The target is tRNA pseudouridine synthase B from Bacteroidota.

Target sequence: MQESVIEYFRAGRILAIDKPLKWTSFDVVNKCRWMLCKTLGIKKLKVGHAGTLDPLASGVVVLCIGKSTKDIEKIQLQKKVYRATIKFGETTPSFDLESEVDNTYPWEHISRKSIEDVLPRFIGSIKQIPPIFSACKIEGKRAYELARKGKEVELEPKQIEIYDISVLGFNPPYLSLEISCGKGTYIRSLARDLGTALDSGAHLTELARLSVGEYTLDNAIKIEEFSNYIENTIKNIQQ

Starting nanobody (the binder), numbered sequentially along the chain: EVQLVESGGGLVQAGGSLRLSCVASGIISRYNIMAWYRQPPGNERDWVATIEGSLTSSADSVKGRFTVSRDNAKNTLYLQMNSLEPEDTATYYCWDYFRNIWGQGTLVTVSS

Predicted structure:
């Protein structure tokens, strides 16, 4: 492999990757690093990501390659846009589908109007308490049960920014939202808090990150297409 | 409308103890998340401790010395403060997370 091709990646690249469901952000980094190193014929390459995305979420993970790994913190500060589906009438300990339903609530009183009336409470500079950590898949329900029995948890309210929330649709008990927010926002906490504000309970059923700053799902590279990306990049450099 | 009223503040010598109370005029047990903050003289309001159900978390500066608890039958949140230091001098506020309401505060002064 020509040294100019190797240096192209080592000098720094920033890519949007479309993370599939059930992958961790670390799985994305490892796969992409392996494919790059294999194709380039090298043993080491710095690769990191600029913001974790939950395994049960899909969408944009920003990948930083080579010297661009020093830009990770700057990218983490950029605006995110999410699409989320929230189910009213029940909660889970993780406030997503990583854990089983633990409580049920009335929900039939909830309407499009009642949702729109409460949403402004969540827009702007607000304090948000992170969700308790999710159930550990390796140990199933036991990890979150142990956490509830007095293990250390993080309950410090964090200052966050939510710039806008738009209702995409309401098919009771399911609500679809588009959320524009800053660093450190937990959409799982938003689901919890919205359920409580409507005298019910709620959790996420779907979550997709549509963008991180200028990196959008529309210009993101799917994992199955990453080999083609590398091949085309090599061709362009060698021309 | 729910109101929060703190009490139990006062003057105490370093090494001493105080127990603060925050009484809610409405039912608080359903929502489960309450917190204590403090505002030292001339400074920003700082997080002290949070309680969610039986789970608690405290700022590193007070960990091991301060304990948050509550009595749902009395709609009362407590902050037990032990081994008090002069830097603990502040107005202490309770905060209802879901309603986003604050009490009026209770002053704690720790003399050296």
């Amino acid at each position: 492999m020509q040294e100019s091709v190797i240096e192209y990646f080592r000098a720094g690249r920033i890519l949007a990757i479309d993370k599939p469901l059930k992958w961790t952000s670390f799985d994305v980094v490892n796969k992409c690093r392996w494919m790059l190193c294999k194709t380039l014929g090298i043993k080491k390459l710095k690769v990191g990501h600029a913001g974790t995305l939950d395994p049960l979420a899909s969408g944009v993970v920003v990948l930083c390659i080579g010297k661009s790994t020093k830009d990770i913190e700057k990218i983490q500060l950029q605006k995110k846009v999410y699409r989320a589906t929230i189910k009213f009438g029940e909660t889970t300990p993780s406030f997503d589908l990583e854990s089983e339903v633990d409580n049920t609530y009335p929900w039939e009183h909830i309407s499009r109007k009642s949702i729109e009336d409460v949403l402004p409470r969540f827009i702007g500079s607000i304090k948000q308490i992170p969700p308790i950590f999710s159930a550990c898949k390796i140990e199933g329900k036991r990890a979150y049960e142990l956490a509830r029995k007095g293990k250390e948890v993080e309950l410090e309210p964090k200052q966050i920014e939510i710039y806008d929330i738009s209702v995409l649709g309401f098919n009771p008990p399911y609500l679809s939202l588009e959320i524009s927010c800053g660093k450190g926002t937990y959409i799982r906490s938003l689901a919890r808090d919205l359920g409580t504000a409507l005298d019910s309970g709620a959790h996420l059923t779907e979550l997709a990150r549509l963008s991180v700053g200028e990196y959008t799902l529309d210009n993101a590279i799917k994992i199955e297409e990453f080999s083609n990306y590398i091949e085309n990049t090599i061709k362009n450099i060698q021309q | 409308e729910v109101q929060l009223v703190e009490s139990g503040g006062g003057l105490v010598q370093a090494g001493g103890s105080l127990r603060l109370s925050c009484v809610a005029s409405g039912i608080i047990s359903r929502y489960n998340i309450m917190a204590w903050y403090r505002q030292p003289p001339g400074n920003e309001r700082d997080w002290v401790a949070t309680i969610e159900g039986s789970l608690t978390s405290s700022a590193d500066s007070v960990k091991g010395r301060f304990t948050v608890s509550r009595d749902n039958a009395k709609n009362t949140l407590y902050l037990q403060m032990n081994s008090l230091e002069p830097e603990d001098t502040a107005t202490y506020y309770c905060w209802d997370y879901f309603r986003n309401i604050w009490g009026q505060g209770t002053l704690v002064t720790v003399s050296s």

All structures and outcomes here are computed rather than measured, with each effect judged by comparing predicted interfaces.

## S57V+F98Y

In the binder's CDR2, S57 hydrogen-bonds to the backbone of target V153 and rests against L155. In its CDR3, F98 lies on target helix residues D193 and T196. The double mutant scores far below the starting design, and no reliable pose emerges. Loss of the serine hydroxyl may be responsible, but this mutant cannot separate the two substitutions.

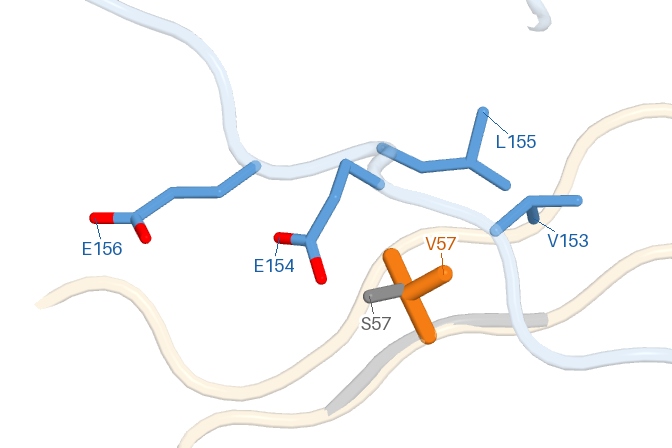
S57V laid onto the earlier pose, with the old side chain gray, the new one orange and target residues V153 to E156 blue. In every panel, a dashed line is a polar contact in that particular model; the text goes by what most predictions agree on, which may be fewer bonds.

## T56I

Binder T56, in CDR2, only grazes target V153 and L155. Isoleucine leaves predicted binding essentially unchanged and is not kept. It brushes L155 alone, so the added hydrophobic surface probably finds little to cover.

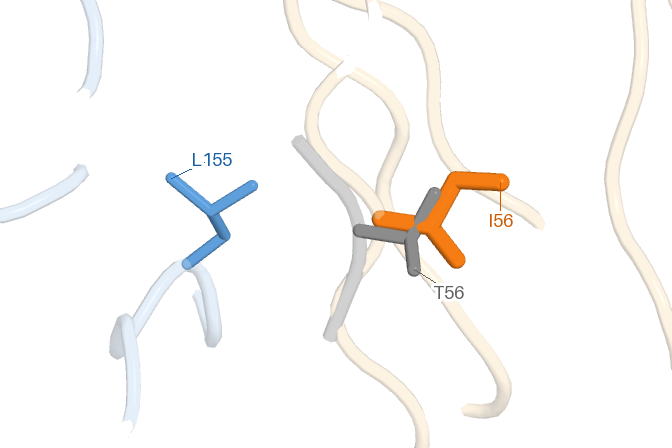
T56I beside target L155.

## S57K

A long, charged lysine replaces binder S57, the hydrogen-bond partner of the target's V153 backbone. The calculation strongly disfavors this mutant and cannot place it with confidence. A site so near the target backbone likely has little room for lysine.

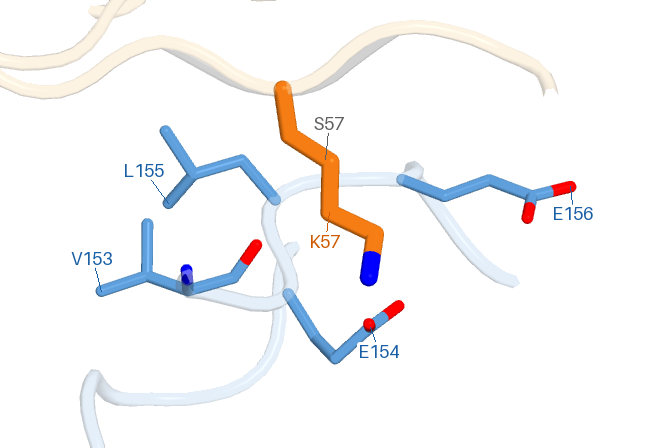
S57K laid onto the earlier pose, beside target V153 to E156.

## Y97V

Binder Y97, in CDR3, lies against target Q128, I129 and D193, and hydrogen-bonds to R192, D193 and the I129 backbone. Valine is predicted to weaken binding greatly, leaving no dependable pose. It presumably lacks both the reach and the polar group needed to link the target's loop and helix.

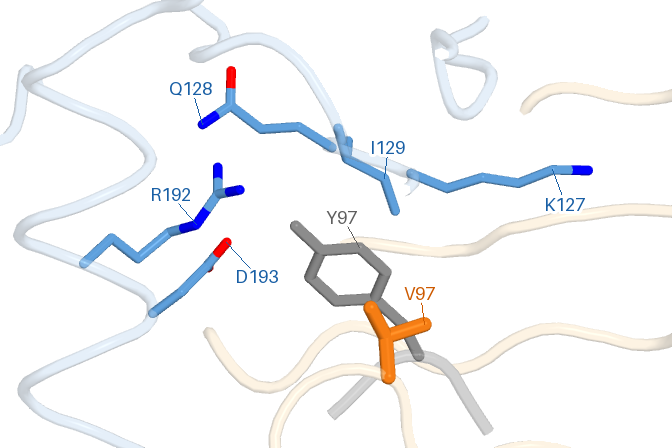
Y97V with target K127, Q128, I129, R192 and D193.

## L55F

Binder L55, in CDR2, makes only glancing contact with target I132, A147 and L155. The mutant outperforms the starting design in silico by a wide margin and becomes the working design.

F55 settles against target I132, A147 and V153. Elsewhere, binder Y37 now meets target P157, and binder E52 meets target I132. The larger, flat ring seems to cover a hydrophobic patch that leucine could hardly reach.

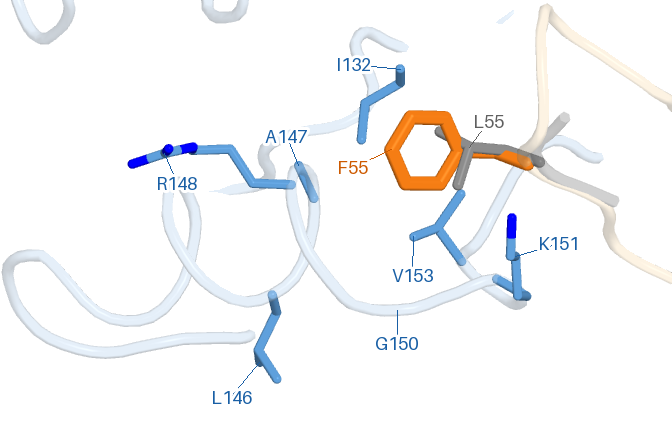
L55F among target residues including I132, A147 and V153.

## F98L

Leucine replaces the ring of binder F98, which rests on target D193 and T196. The mutant scores level with the working design and is set aside.

L98 keeps both contacts, suggesting that they do not require an aromatic ring. Binder E52 gains a salt bridge to target R192, while binder Y37 loses target P157 and binder K63 loses a salt bridge to target E152.

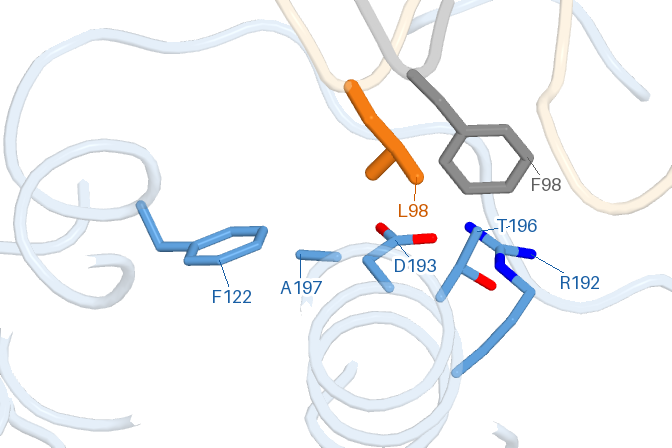
F98L near target R192, D193, T196 and A197.

## R30W

Binder R30, in CDR1, has no consistent contact with the target. Tryptophan here is predicted to destabilize the complex, so arginine stays. The new ring merely skims target Y105, and the contacts do not explain the decline.

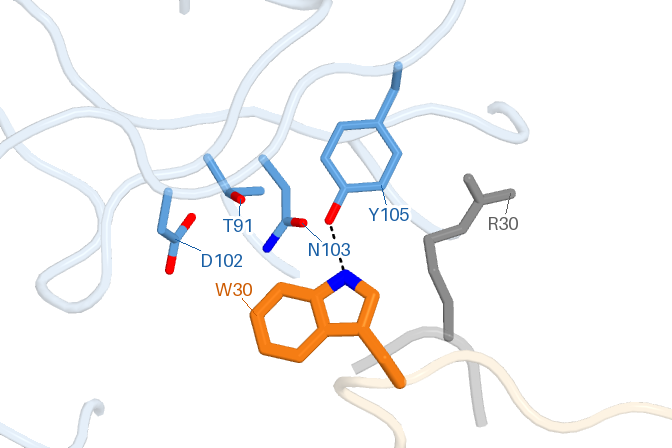
R30W with the old binder laid onto the new pose, near target T91, D102, N103 and Y105.

## T56V

Binder T56 lightly touches target E152, V153 and L155 in the working design, and valine exchanges its hydroxyl for a methyl group. The calculation is indifferent, and threonine remains. V56 grazes target V153 and L155, which, like the isoleucine result, suggests a peripheral position.

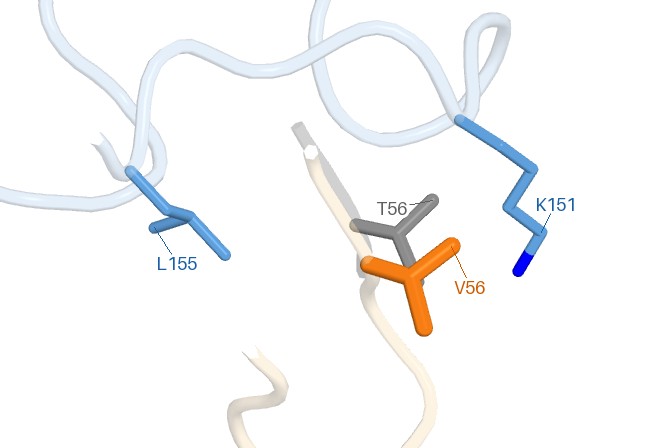
T56V beside target K151 and L155.

## S57V

Binder S57 now hydrogen-bonds to the backbones of target V153 and L155 and also leans on L155. Valine, this time introduced alone, scores far below the working design and yields no trustworthy pose.

This substitution is therefore enough to disrupt the modelled interface. A branched, nonpolar side chain cannot replace the hydroxyl's hydrogen bonds and may crowd the target loop.

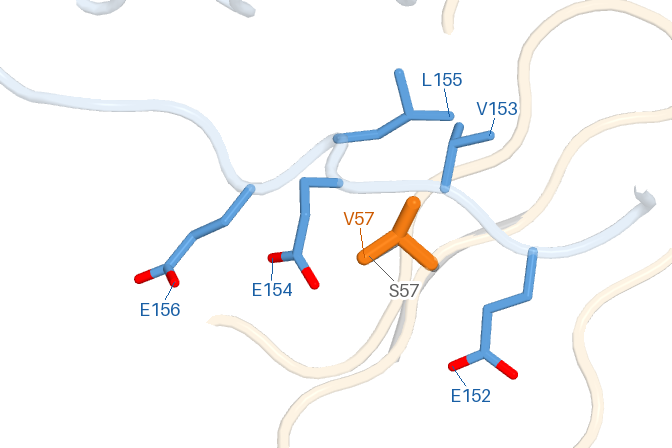
S57V laid onto the earlier pose, along target E152 to E156.

## F98I

Binder F98, still on target D193 and T196, becomes isoleucine. The mutant is favored by the calculation and is carried forward with F55.

I98 keeps both contacts and adds target A197. Target R192 gains a contact with binder I33 and a salt bridge with binder E52, while binder Y37 leaves target P157. Leucine produced the same salt bridge without benefit, so the fit of isoleucine's branched shape against the helix is the likelier explanation.

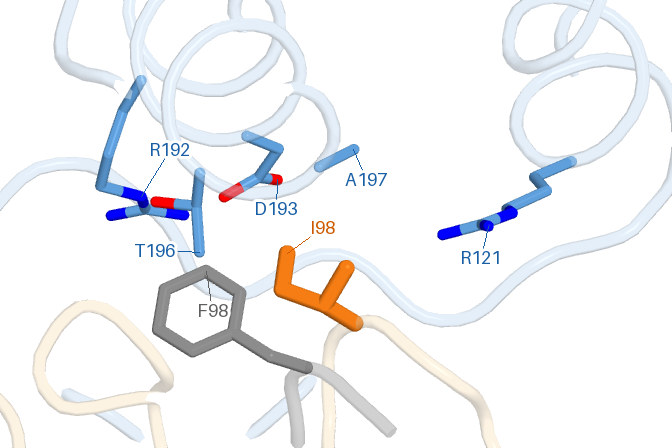
F98I with target R121, R192, D193, T196 and A197.

## Y31L+E52V

Binder Y31, in CDR1, lies against target Y105, and binder E52, in CDR2, forms the salt bridge to target R192. Together the substitutions are predicted to strengthen binding, and both join the working design.

V52 meets target L155, whereas L31 has no lasting contact. Binder I33 loosens from target I129 and R192, and binder F55 from target V153. A nonpolar neighbor may suit target L155 well enough to offset these losses, but neither substitution is tested alone, so neither can take the credit.

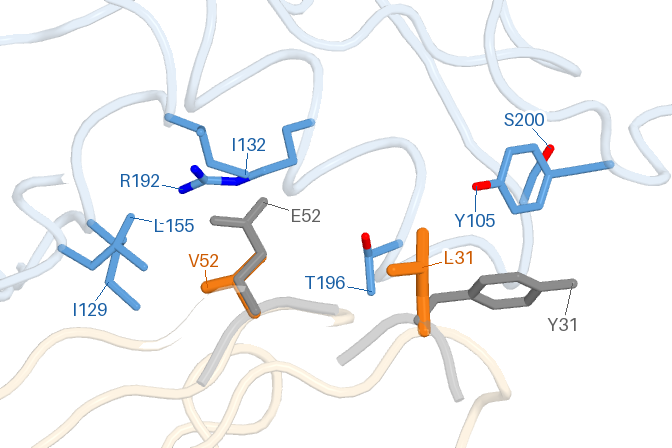
Y31L+E52V with target residues including Y105, L155 and R192.

## I33F+Y97L

Binder I33, in CDR1, now only brushes target I129, R192 and D193, while binder Y97 hydrogen-bonds to all three and contacts target Q128. The mutant underperforms severely in silico and is dropped.

F33 lies on target R192 and T196, and L97 on target Q128, I129 and P157. The hydrogen bonds of position 97 vanish, as does the one from binder S57 to target L155. Nonpolar contact probably cannot replace them, although F33 may share the blame.

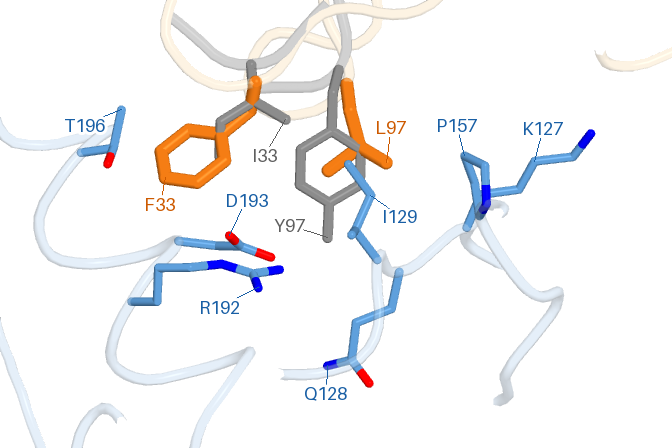
I33F+Y97L with target residues including Q128, I129, P157, R192 and T196.

## S54D

Binder S54 sits in CDR2 without regular contact with the target. Aspartate makes no appreciable difference to predicted binding and is not adopted. It also stays clear of the target, so its charge likely has nothing to act on.

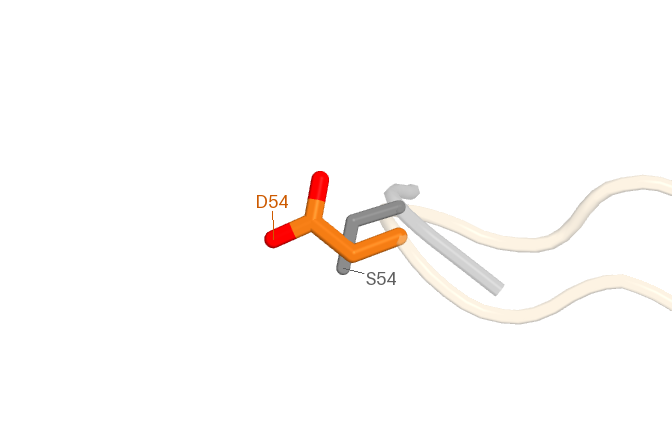
S54D, with no target residue close enough to draw.

## S57Y+Y97E

Binder S57 hydrogen-bonds to the target backbone at V153 and L155, and binder Y97 to target I129, R192 and D193. Replacing both is heavily disfavored by the calculation.

The nanobody moves to a different pose. Y57 contacts target A11, G12 and S68 and hydrogen-bonds to D71. E97 forms a salt bridge with target R13, hydrogen-bonds to Y8 and Y229, and touches T233. These contacts probably reflect the loss of the original anchors, and a new set of interactions need not mean a better interface.

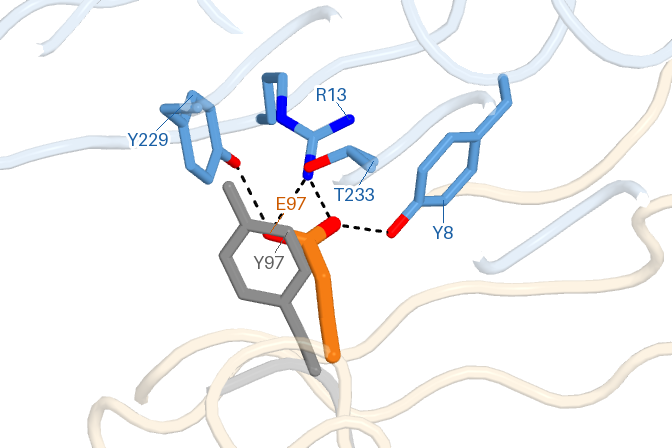
Y97E with the old binder laid onto the new pose, near target Y8, R13, Y229 and T233.

## F55L+I98F

Binder F55 covers target I132 and A147, and binder I98 covers target D193, T196 and A197. Restoring both starting residues scores below the working design, so F55 and I98 stay.

L55 holds only target I132. F98 contacts target T196 and A197 and makes a backbone hydrogen bond to R121, but no longer rests on D193. The decline agrees with the earlier single substitutions, though it cannot be divided between the two.

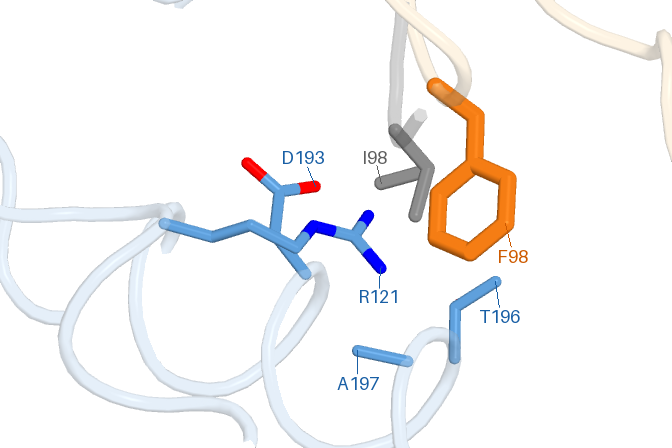
I98F with target R121, D193, T196 and A197.

## F55W

A larger ring replaces binder F55 on target I132 and A147. Predicted binding is about the same, and phenylalanine is retained. W55 keeps those contacts and adds target F133 and V153, so phenylalanine may already capture most of what this patch offers.

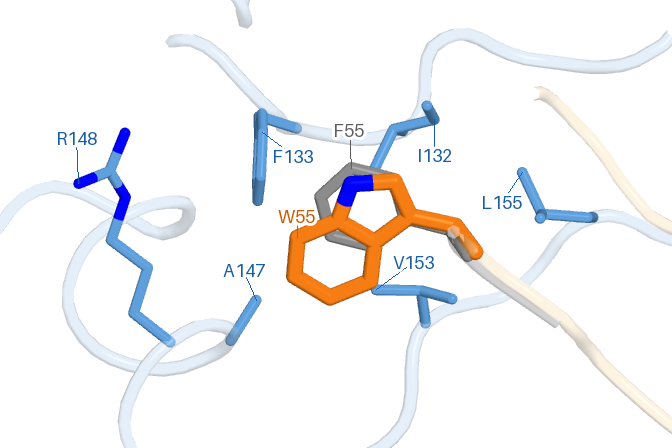
F55W among target residues including I132, F133, A147 and V153.

## N32D

Binder N32, in CDR1, makes no persistent target contact. The mutant scores on a par with the working design and is not kept. D32 finds no partner either, which likely explains the tolerance.

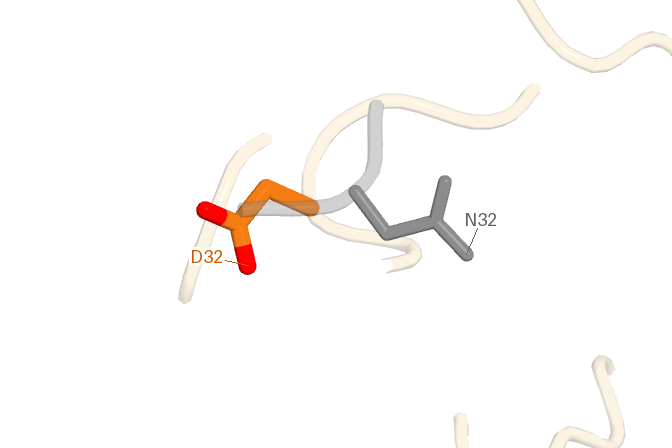
N32D, with no target residue near enough to show.

## What this target wants

The best design carries Y31L+E52V+L55F+F98I. It scores far above the starting nanobody, and its interface is predicted with confidence.

Final sequence: EVQLVESGGGLVQAGGSLRLSCVASGIISRLNIMAWYRQPPGNERDWVATIVGSFTSSADSVKGRFTVSRDNAKNTLYLQMNSLEPEDTATYYCWDYIRNIWGQGTLVTVSS

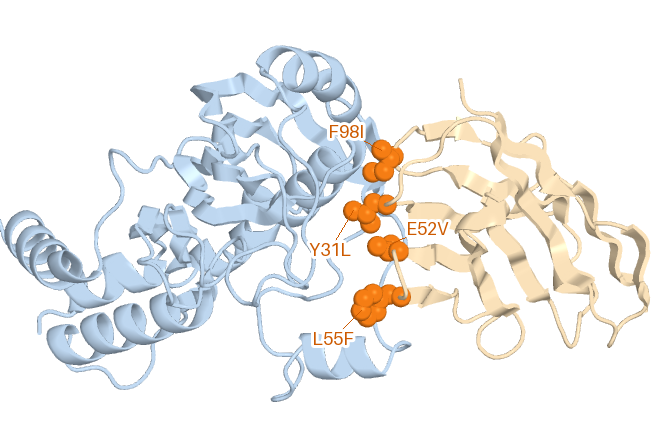
The final complex, with the target pale blue, the binder pale orange and side chains that differ from the start as orange spheres.

The predictions favor keeping two polar anchors on the binder: a small serine at 57, bonded to the backbone of target V153 and L155, and a tyrosine at 97, linking target I129 to R192 and D193. Every mutant that replaces either is strongly disfavored.

Around these anchors, they favor well-fitted hydrophobic side chains: an aromatic ring at binder position 55 for target I132 and A147, and isoleucine at 98 for the target helix at D193, T196 and A197. Binder V52, against target L155, is supported only in combination with L31. Binder W47 and W95 flank target P157, and binder T50 bonds to the target's L155 backbone, but these three are untested.

The calculations also argue against tryptophan at binder position 30, and show no gain from greater hydrophobicity at 56 or negative charge at 32 or 54.